Interviewer: Our target is human cytochrome c oxidase assembly factor 8 (COA8): APERGAERRDTAPSGVSRFCPPRKSCHDWIGPPDKYSNLRPVHFYIPENESPLEQKLRKLRQETQEWNQQFWANQNLTFSKEKEEFIHSRLKTKGLGLRTESGQKATLNAEEMADFYKEFLSKNFQKHMYYNRDWYKRNFAITFFMGKVALERIWNKLKQKQKKRSN

The starting design is an antibody Fv, numbered sequentially along each chain: VH: EVQLVESGGGLVQPGRSLRLSCAASGFTFSSYGMNWVRQAPGKGLEWVSYISSSGGSTSYADSVQGRFTISRDNGKNSLYLQMNSLRAEDTALYFCAKDTEYGSWSFDYWGQGTMVTVSS VL: QSELTQPRSVSGSPGQSVTISCTGTSSNIGADYDVHWYQQHPGKAPKLLISDNSNRPSGVPDRFSGSKSGNTASLTISGLQAEDEADYYCQSYDSSLDAYVFGTGTDVTVL

Folding the sequences together gives this model.
Amino acid sequence: APERGAERRDTAPSGVSRFCPPRKSCHDWIGPPDKYSNLRPVHFYIPENESPLEQKLRKLRQETQEWNQQFWANQNLTFSKEKEEFIHSRLKTKGLGLRTESGQKATLNAEEMADFYKEFLSKNFQKHMYYNRDWYKRNFAITFFMGKVALERIWNKLKQKQKKRSN
Amino acid sequence: EVQLVESGGGLVQPGRSLRLSCAASGFTFSSYGMNWVRQAPGKGLEWVSYISSSGGSTSYADSVQGRFTISRDNGKNSLYLQMNSLRAEDTALYFCAKDTEYGSWSFDYWGQGTMVTVSS
Amino acid sequence: QSELTQPRSVSGSPGQSVTISCTGTSSNIGADYDVHWYQQHPGKAPKLLISDNSNRPSGVPDRFSGSKSGNTASLTISGLQAEDEADYYCQSYDSSLDAYVFGTGTDVTVL
Repeated sequence: APERGAERRDTAPSGVSRFCPPRKSCHDWIGPPDKYSNLRPVHFYIPENESPLEQKLRKLRQETQEWNQQFWANQNLTFSKEKEEFIHSRLKTKGLGLRTESGQKATLNAEEMADFYKEFLSKNFQKHMYYNRDWYKRNFAITFFMGKVALERIWNKLKQKQKKRSN
Repeated sequence: EVQLVESGGGLVQPGRSLRLSCAASGFTFSSYGMNWVRQAPGKGLEWVSYISSSGGSTSYADSVQGRFTISRDNGKNSLYLQMNSLRAEDTALYFCAKDTEYGSWSFDYWGQGTMVTVSS
Repeated sequence: QSELTQPRSVSGSPGQSVTISCTGTSSNIGADYDVHWYQQHPGKAPKLLISDNSNRPSGVPDRFSGSKSGNTASLTISGLQAEDEADYYCQSYDSSLDAYVFGTGTDVTVL
């Protein structure tokens, strides 16, 4: 099975190019932030003579990007859902409505919200530990294959120089 | 201990549907891609389908493209194969198989399989 | 369906070496995609025996070795034992099919 695609999207992207047509692109390019994960996707260039190593690296980078986008999209949705539930529960305990007289959503003060933030961080600690472990494993693998691809390209250049000199 | 347990096989008529399940334990399911591989009675192994760890990427053998759908639920540590428009040639023992780590396109743990028989 | 070609059967006496060939095409092994090997005893699930041409996973005896050259990969069992009697499959990736492909399978018999 292909390992995971897409990688290194947990850091601020260093874009290569803003626009190339997808099928004729000579560079990876970076799209706008994803609505749910708030991450910028990379759209990967596929060379015509892609080697098996190059394909492994590309698919690993693509799948890593998918994995990272899904993790943060899910975390953002969970955060929003649990925040609303916490607020509704505390307002109910205080005998207050869900909306103010102006029709805006009722909120809790900063001290009350701090309890939510502490609870959310504590509840999700283990999930983030597994995320970090996987992130390092994926980035190690990506770096390893980047090195192998670089060596493959150097080797191919040397073979072409040898052919040129011998005719 | 890594375990993969398939279920949902059975005897069905051609044209009907079945859904296979695979329950995973003993590893972080959401970190690995998963596959279905089948073996017709007395025959060799045939790869059927792949799904990435997040579920965002899938692929299928030509023989099942358009009829089978692989999916996963990482919250339930479960892998699924929806098999529609079944044919006699889909008769096989269906294995659930886990990807290895580190960019190896190989399958390091397998379940014991669930038998699907398609007979008119 | 494209398959990697293996001999139907191979036999040897205990203590001998046997070699199973796995021959592909320019779209799989010949394109330099890695080859993996699986052992399957009757009625059992396959077990990963060799990955990435020659890597032996933990728990696999060192009498199993693999190699790849050109369009062909080989699995060698040195010091054949009774428990090695099983079916053996190679596996690779085929770029023209965009699919994983298995070999036809080899029945190893210990005489």

How does it sit?

Designer: Against a highly charged helical surface. All structures and binding effects here are computed, not measured, and may be mistaken.

Heavy-chain Tyr50 and nearby CDR-H2 serines meet the target's Glu63, Glu66 and Gln70, with heavy-chain Ser53 hydrogen-bonding to target Arg138. Heavy-chain Trp105 lies against target Gln55, Lys56 and Lys59, and light-chain Asp34 and Asp98 pair with those lysines.

Interviewer: Is tyrosine in place of heavy-chain Glu101, with glycine in place of light-chain Asp32, expected to harm binding?

Designer: No, it is predicted to be neutral. The glutamate's salt bridge to target Lys137 gives way to a glancing contact, suggesting that the bridge is dispensable. Light-chain position 32 grazes target Pro52 either way. The starting design remains the current lead.

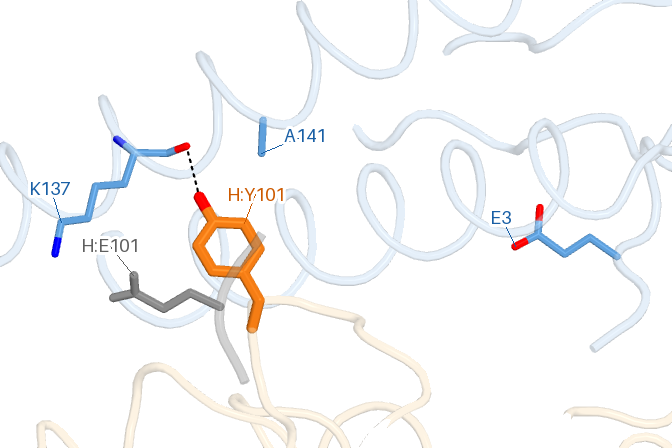
Tyrosine (orange) in place of heavy-chain Glu101 (gray), with target Lys137 and Ala141 (blue). Each close-up shows one of several predicted models, with close polar atoms joined by dashes; the description keeps to bonds found in a majority of the models.

Interviewer: Is weaker binding expected with tryptophan in place of heavy-chain Ser53 and glycine in place of light-chain Asp32?

Designer: Yes, far weaker binding is predicted. No reliable pose emerges, so the new contacts are unknown. Perhaps the bulky ring cannot fit where serine bonds to target Arg138.

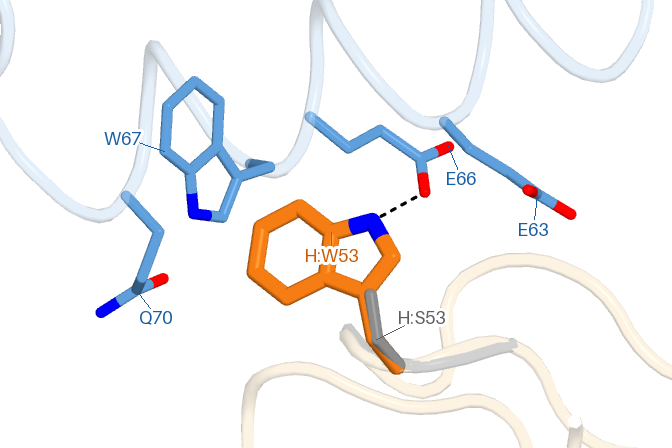
Tryptophan in place of heavy-chain Ser53, with the old binder overlaid on the new pose and target Glu63, Glu66, Trp67 and Gln70.

Interviewer: Is a design with serine in place of heavy-chain Thr100, aspartate in place of heavy-chain Ser104 and glycine in place of light-chain Asp32 an improvement?

Designer: No, predicted binding is about the same. Position 104 loses a faint contact with target Lys56, and heavy-chain Ser54 gains a backbone hydrogen bond to target Gln70. None of the swapped residues engages the target firmly, which may explain the indifference.

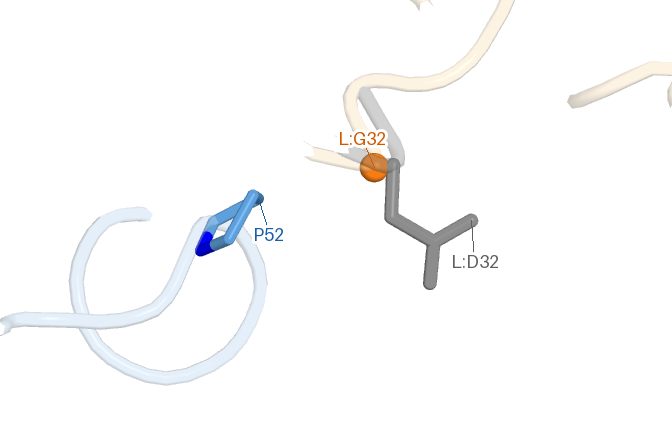
Glycine in place of light-chain Asp32, with target Pro52.

Interviewer: Does glutamate in place of heavy-chain Ser59 improve modelled binding?

Designer: Yes, in the prediction, and this becomes the current lead. Serine has no stable contact, whereas glutamate just reaches target Lys59. Attraction between opposite charges plausibly helps, even though light-chain Tyr93 loses its hydrogen bond to target Gln55.

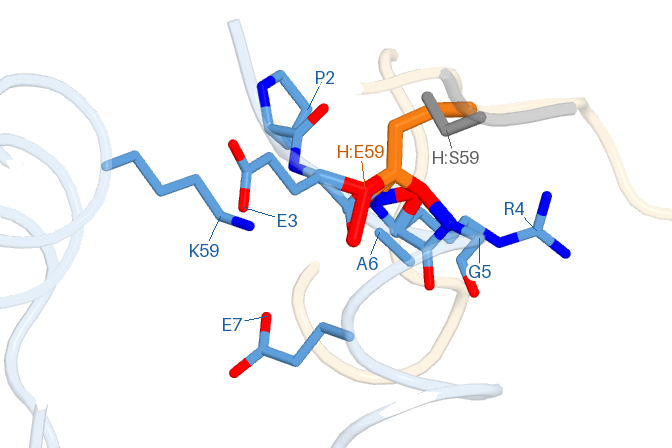
Glutamate in place of heavy-chain Ser59, with target Lys59 and Pro2 through Glu7.

Interviewer: Is phenylalanine in place of heavy-chain Tyr102, with glycine in place of heavy-chain Ser106, favourable or unfavourable?

Designer: Neither; modelled binding looks unchanged, so the current lead stays. Without its hydroxyl, the ring still rests on target Leu60 and Arg138 but trades Lys137 for Ala141. Position 106 makes no lasting contact either way. The pose shifts, and light-chain Asp34 loses its salt bridge while heavy-chain hydrogen bonds form to target Glu66 and Gln70, possibly compensating.

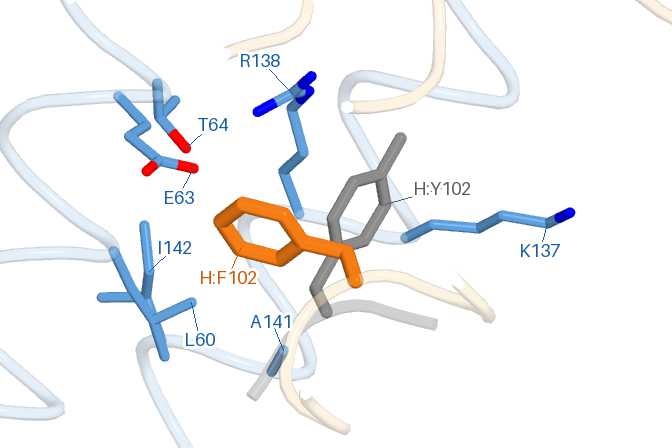
Phenylalanine in place of heavy-chain Tyr102, with target Leu60, Lys137, Arg138 and Ala141.

Interviewer: Is threonine in place of heavy-chain Ser104, with glycine in place of light-chain Asp32, likely to hurt?

Designer: No, a neutral effect is expected. Both positions still only skim the target, at Lys56 and Pro52 respectively. Heavy-chain Tyr102 gains a hydrogen bond to target Arg138 but leaves Leu60, among small changes that seem to cancel.

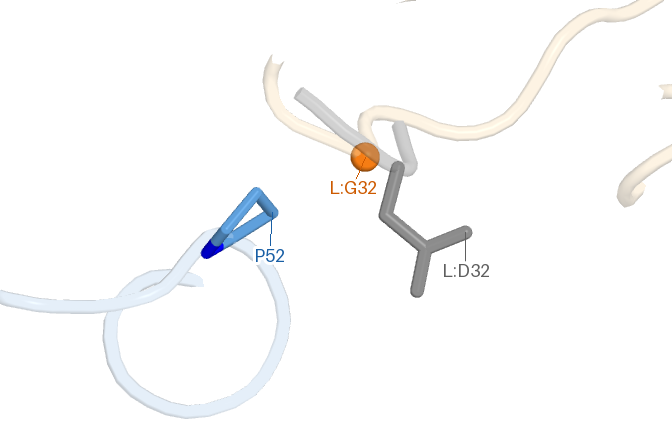
Glycine in place of light-chain Asp32, beside target Pro52.

Interviewer: Is weaker binding expected with histidine in place of heavy-chain Ser53, serine in place of heavy-chain Glu59 and glycine in place of light-chain Asp32?

Designer: Yes, much weaker binding is predicted. Histidine leans on target Glu63 and Trp67 instead of bonding to Arg138, and heavy-chain Ser57 loses its bond to target Glu66. A larger residue seems to disturb this loop, but the helpful glutamate is also gone, so the blame cannot be apportioned.

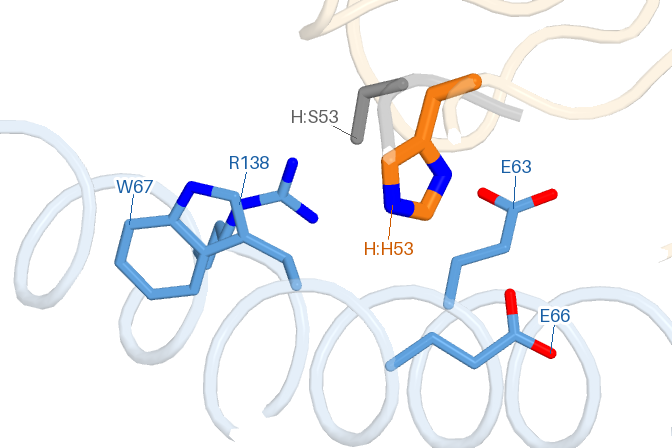
Histidine in place of heavy-chain Ser53, with target Glu63, Glu66, Trp67 and Arg138.

Interviewer: Does leucine in place of light-chain Ala31 represent an improvement?

Designer: No, a slight regression is predicted. Like alanine, leucine merely brushes target Pro52, while heavy-chain Thr28 gains contacts with target Tyr130. The contacts don't explain the dip.

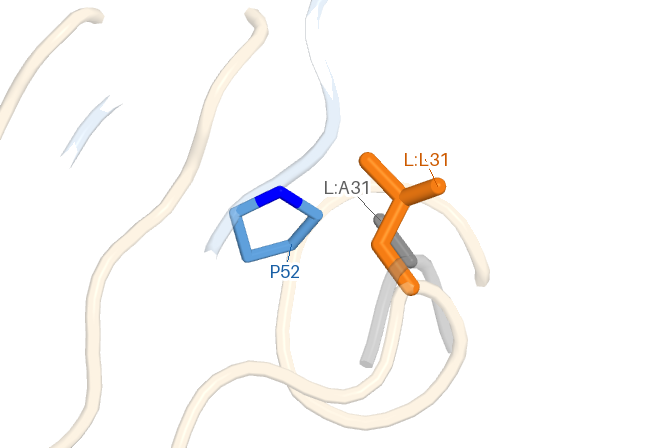
Leucine in place of light-chain Ala31, with target Pro52.

Interviewer: Does tyrosine in place of heavy-chain Thr100, with phenylalanine in place of heavy-chain Tyr102, improve predicted binding?

Designer: Yes, computed binding improves, and both swaps join the current lead. Position 100 has no stable target contact before or after, and the ring at 102 keeps target Lys137 and Arg138 but leaves Leu60. Heavy-chain Ser31 gains contacts with target Asp134 and Arg138, and heavy-chain Asn74 bonds to target Gln70, although heavy-chain Glu101 loses its salt bridge. The new tyrosine may reshape the loop, but neither swap is tested alone.

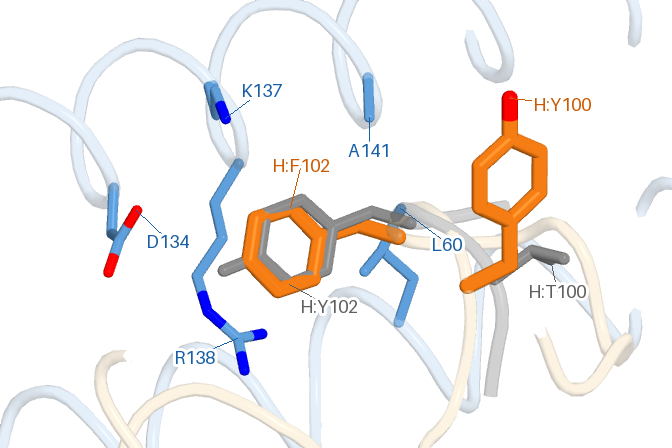
Tyrosine in place of heavy-chain Thr100 and phenylalanine in place of heavy-chain Tyr102, with target Asp134, Lys137 and Arg138.

Interviewer: Is glutamate in place of light-chain Gly30 favourable or unfavourable?

Designer: Neither, by the prediction. Neither residue holds on to the target, so the added charge seems to lack a partner. Target Asp134 packs against heavy-chain Phe102 instead of heavy-chain Ser31.

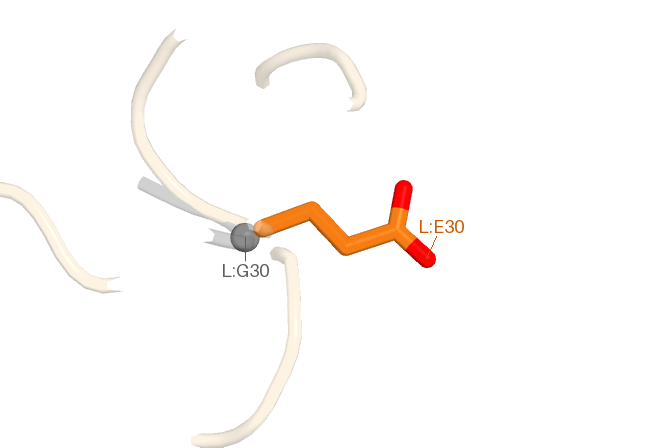
Glutamate in place of light-chain Gly30, with no target residue close enough to draw.

Interviewer: Is serine in place of heavy-chain Phe102 likely to be harmful alongside glutamate in place of light-chain Gly30 and glycine in place of light-chain Asp32?

Designer: Yes, a large loss is predicted, with no dependable pose. The light-chain swaps appear in neutral designs, so suspicion falls on losing the ring that lies along target Lys137 and Arg138. Serine offers their long side chains little surface.

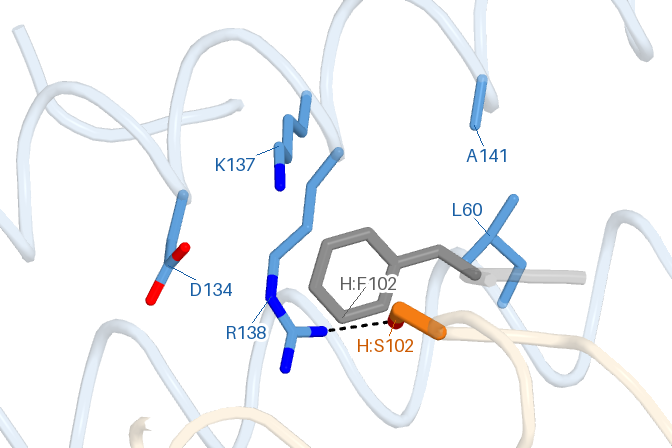
Serine in place of heavy-chain Phe102, with target Leu60, Asp134, Lys137 and Arg138.

Interviewer: Is weaker binding expected with leucine in place of heavy-chain Ser57, and glutamine in place of both heavy-chain Trp105 and light-chain Tyr33?

Designer: Yes, this design is predicted to bind less well than the current lead. Leucine exchanges a hydrogen bond to target Glu66 for packing against Lys59 and Glu63. Of tryptophan's target partners, glutamine keeps only Lys56. Light-chain position 33 loses its bond to target Gln55 and most of its contact with Pro52. Losing aromatic surface probably matters, though no single swap can be blamed.

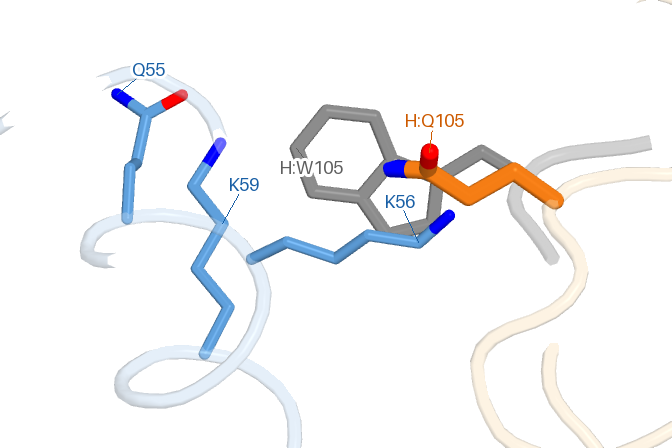
Glutamine in place of heavy-chain Trp105, with target Gln55, Lys56 and Lys59.

Interviewer: Does histidine in place of light-chain Tyr100 represent an improvement?

Designer: Yes, a slight predicted one, making this the current lead. Neither residue contacts the target consistently, so the cause is unclear.

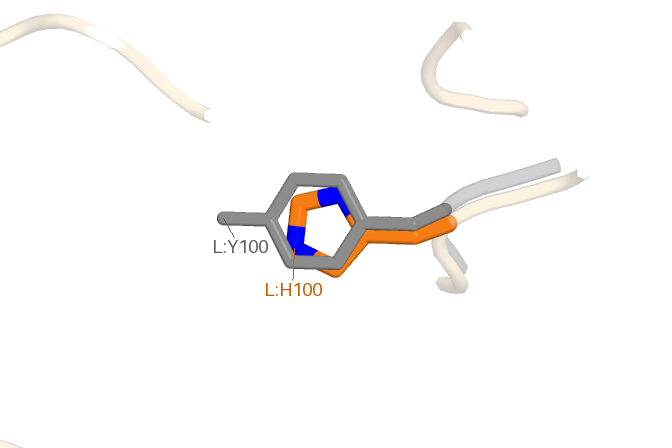
Histidine in place of light-chain Tyr100, with no target residue close enough to draw.

Interviewer: Does predicted binding improve with glutamate in place of both light-chain Gly30 and Asn55, and glycine in place of light-chain Asp32?

Designer: No, it is modelled as roughly neutral, and the swaps are not kept. Positions 30 and 55 still find no steady partner, and position 32 still only grazes target Pro52.

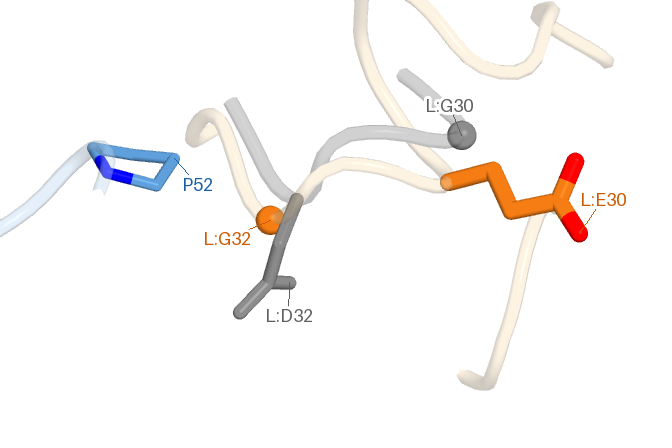
Glycine in place of light-chain Asp32 and glutamate in place of light-chain Gly30, with target Pro52.

Interviewer: Which design comes out best overall?

Designer: The one with heavy-chain Glu59, Tyr100 and Phe102 and light-chain His100, predicted to bind far better than the start: VH: EVQLVESGGGLVQPGRSLRLSCAASGFTFSSYGMNWVRQAPGKGLEWVSYISSSGGSTEYADSVQGRFTISRDNGKNSLYLQMNSLRAEDTALYFCAKDYEFGSWSFDYWGQGTMVTVSS VL: QSELTQPRSVSGSPGQSVTISCTGTSSNIGADYDVHWYQQHPGKAPKLLISDNSNRPSGVPDRFSGSKSGNTASLTISGLQAEDEADYYCQSYDSSLDAHVFGTGTDVTVL

In its confidently modelled interface, heavy-chain Glu59 forms a salt bridge with target Lys59, and light-chain Asp34 and Asp52 both pair with target Lys56.

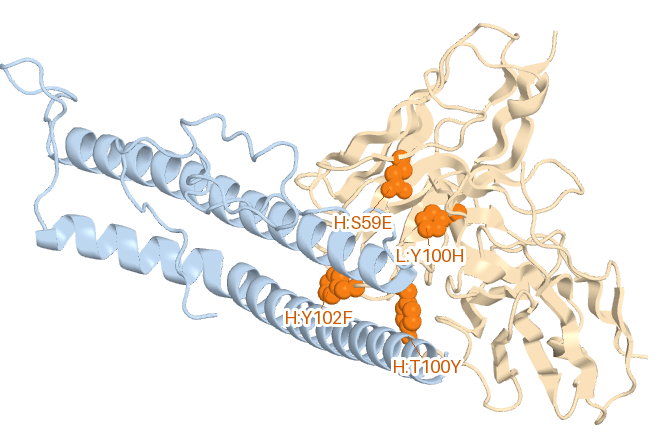
The final complex, with the target pale blue, the binder pale orange and side chains that differ from the start as orange spheres.

Interviewer: So what does this target want from a binder?

Designer: The predictions favour acidic side chains facing target Lys56 and Lys59, and small polar ones at heavy-chain positions 53, 54 and 57, bonding to target Arg138, Gln70 and Glu66. They also favour aromatic rings: heavy-chain 102 against target Lys137 and Arg138, and heavy-chain 105 and light-chain 33 along the target's stretch from Pro52 to Lys59. Heavy-chain Tyr100 and light-chain His100 may help indirectly.

Acids added without a partner bring no evident gain. Above all, the predictions argue against bulk at heavy-chain 53 and against removing the ring at heavy-chain 102, though both warnings rest on combined swaps.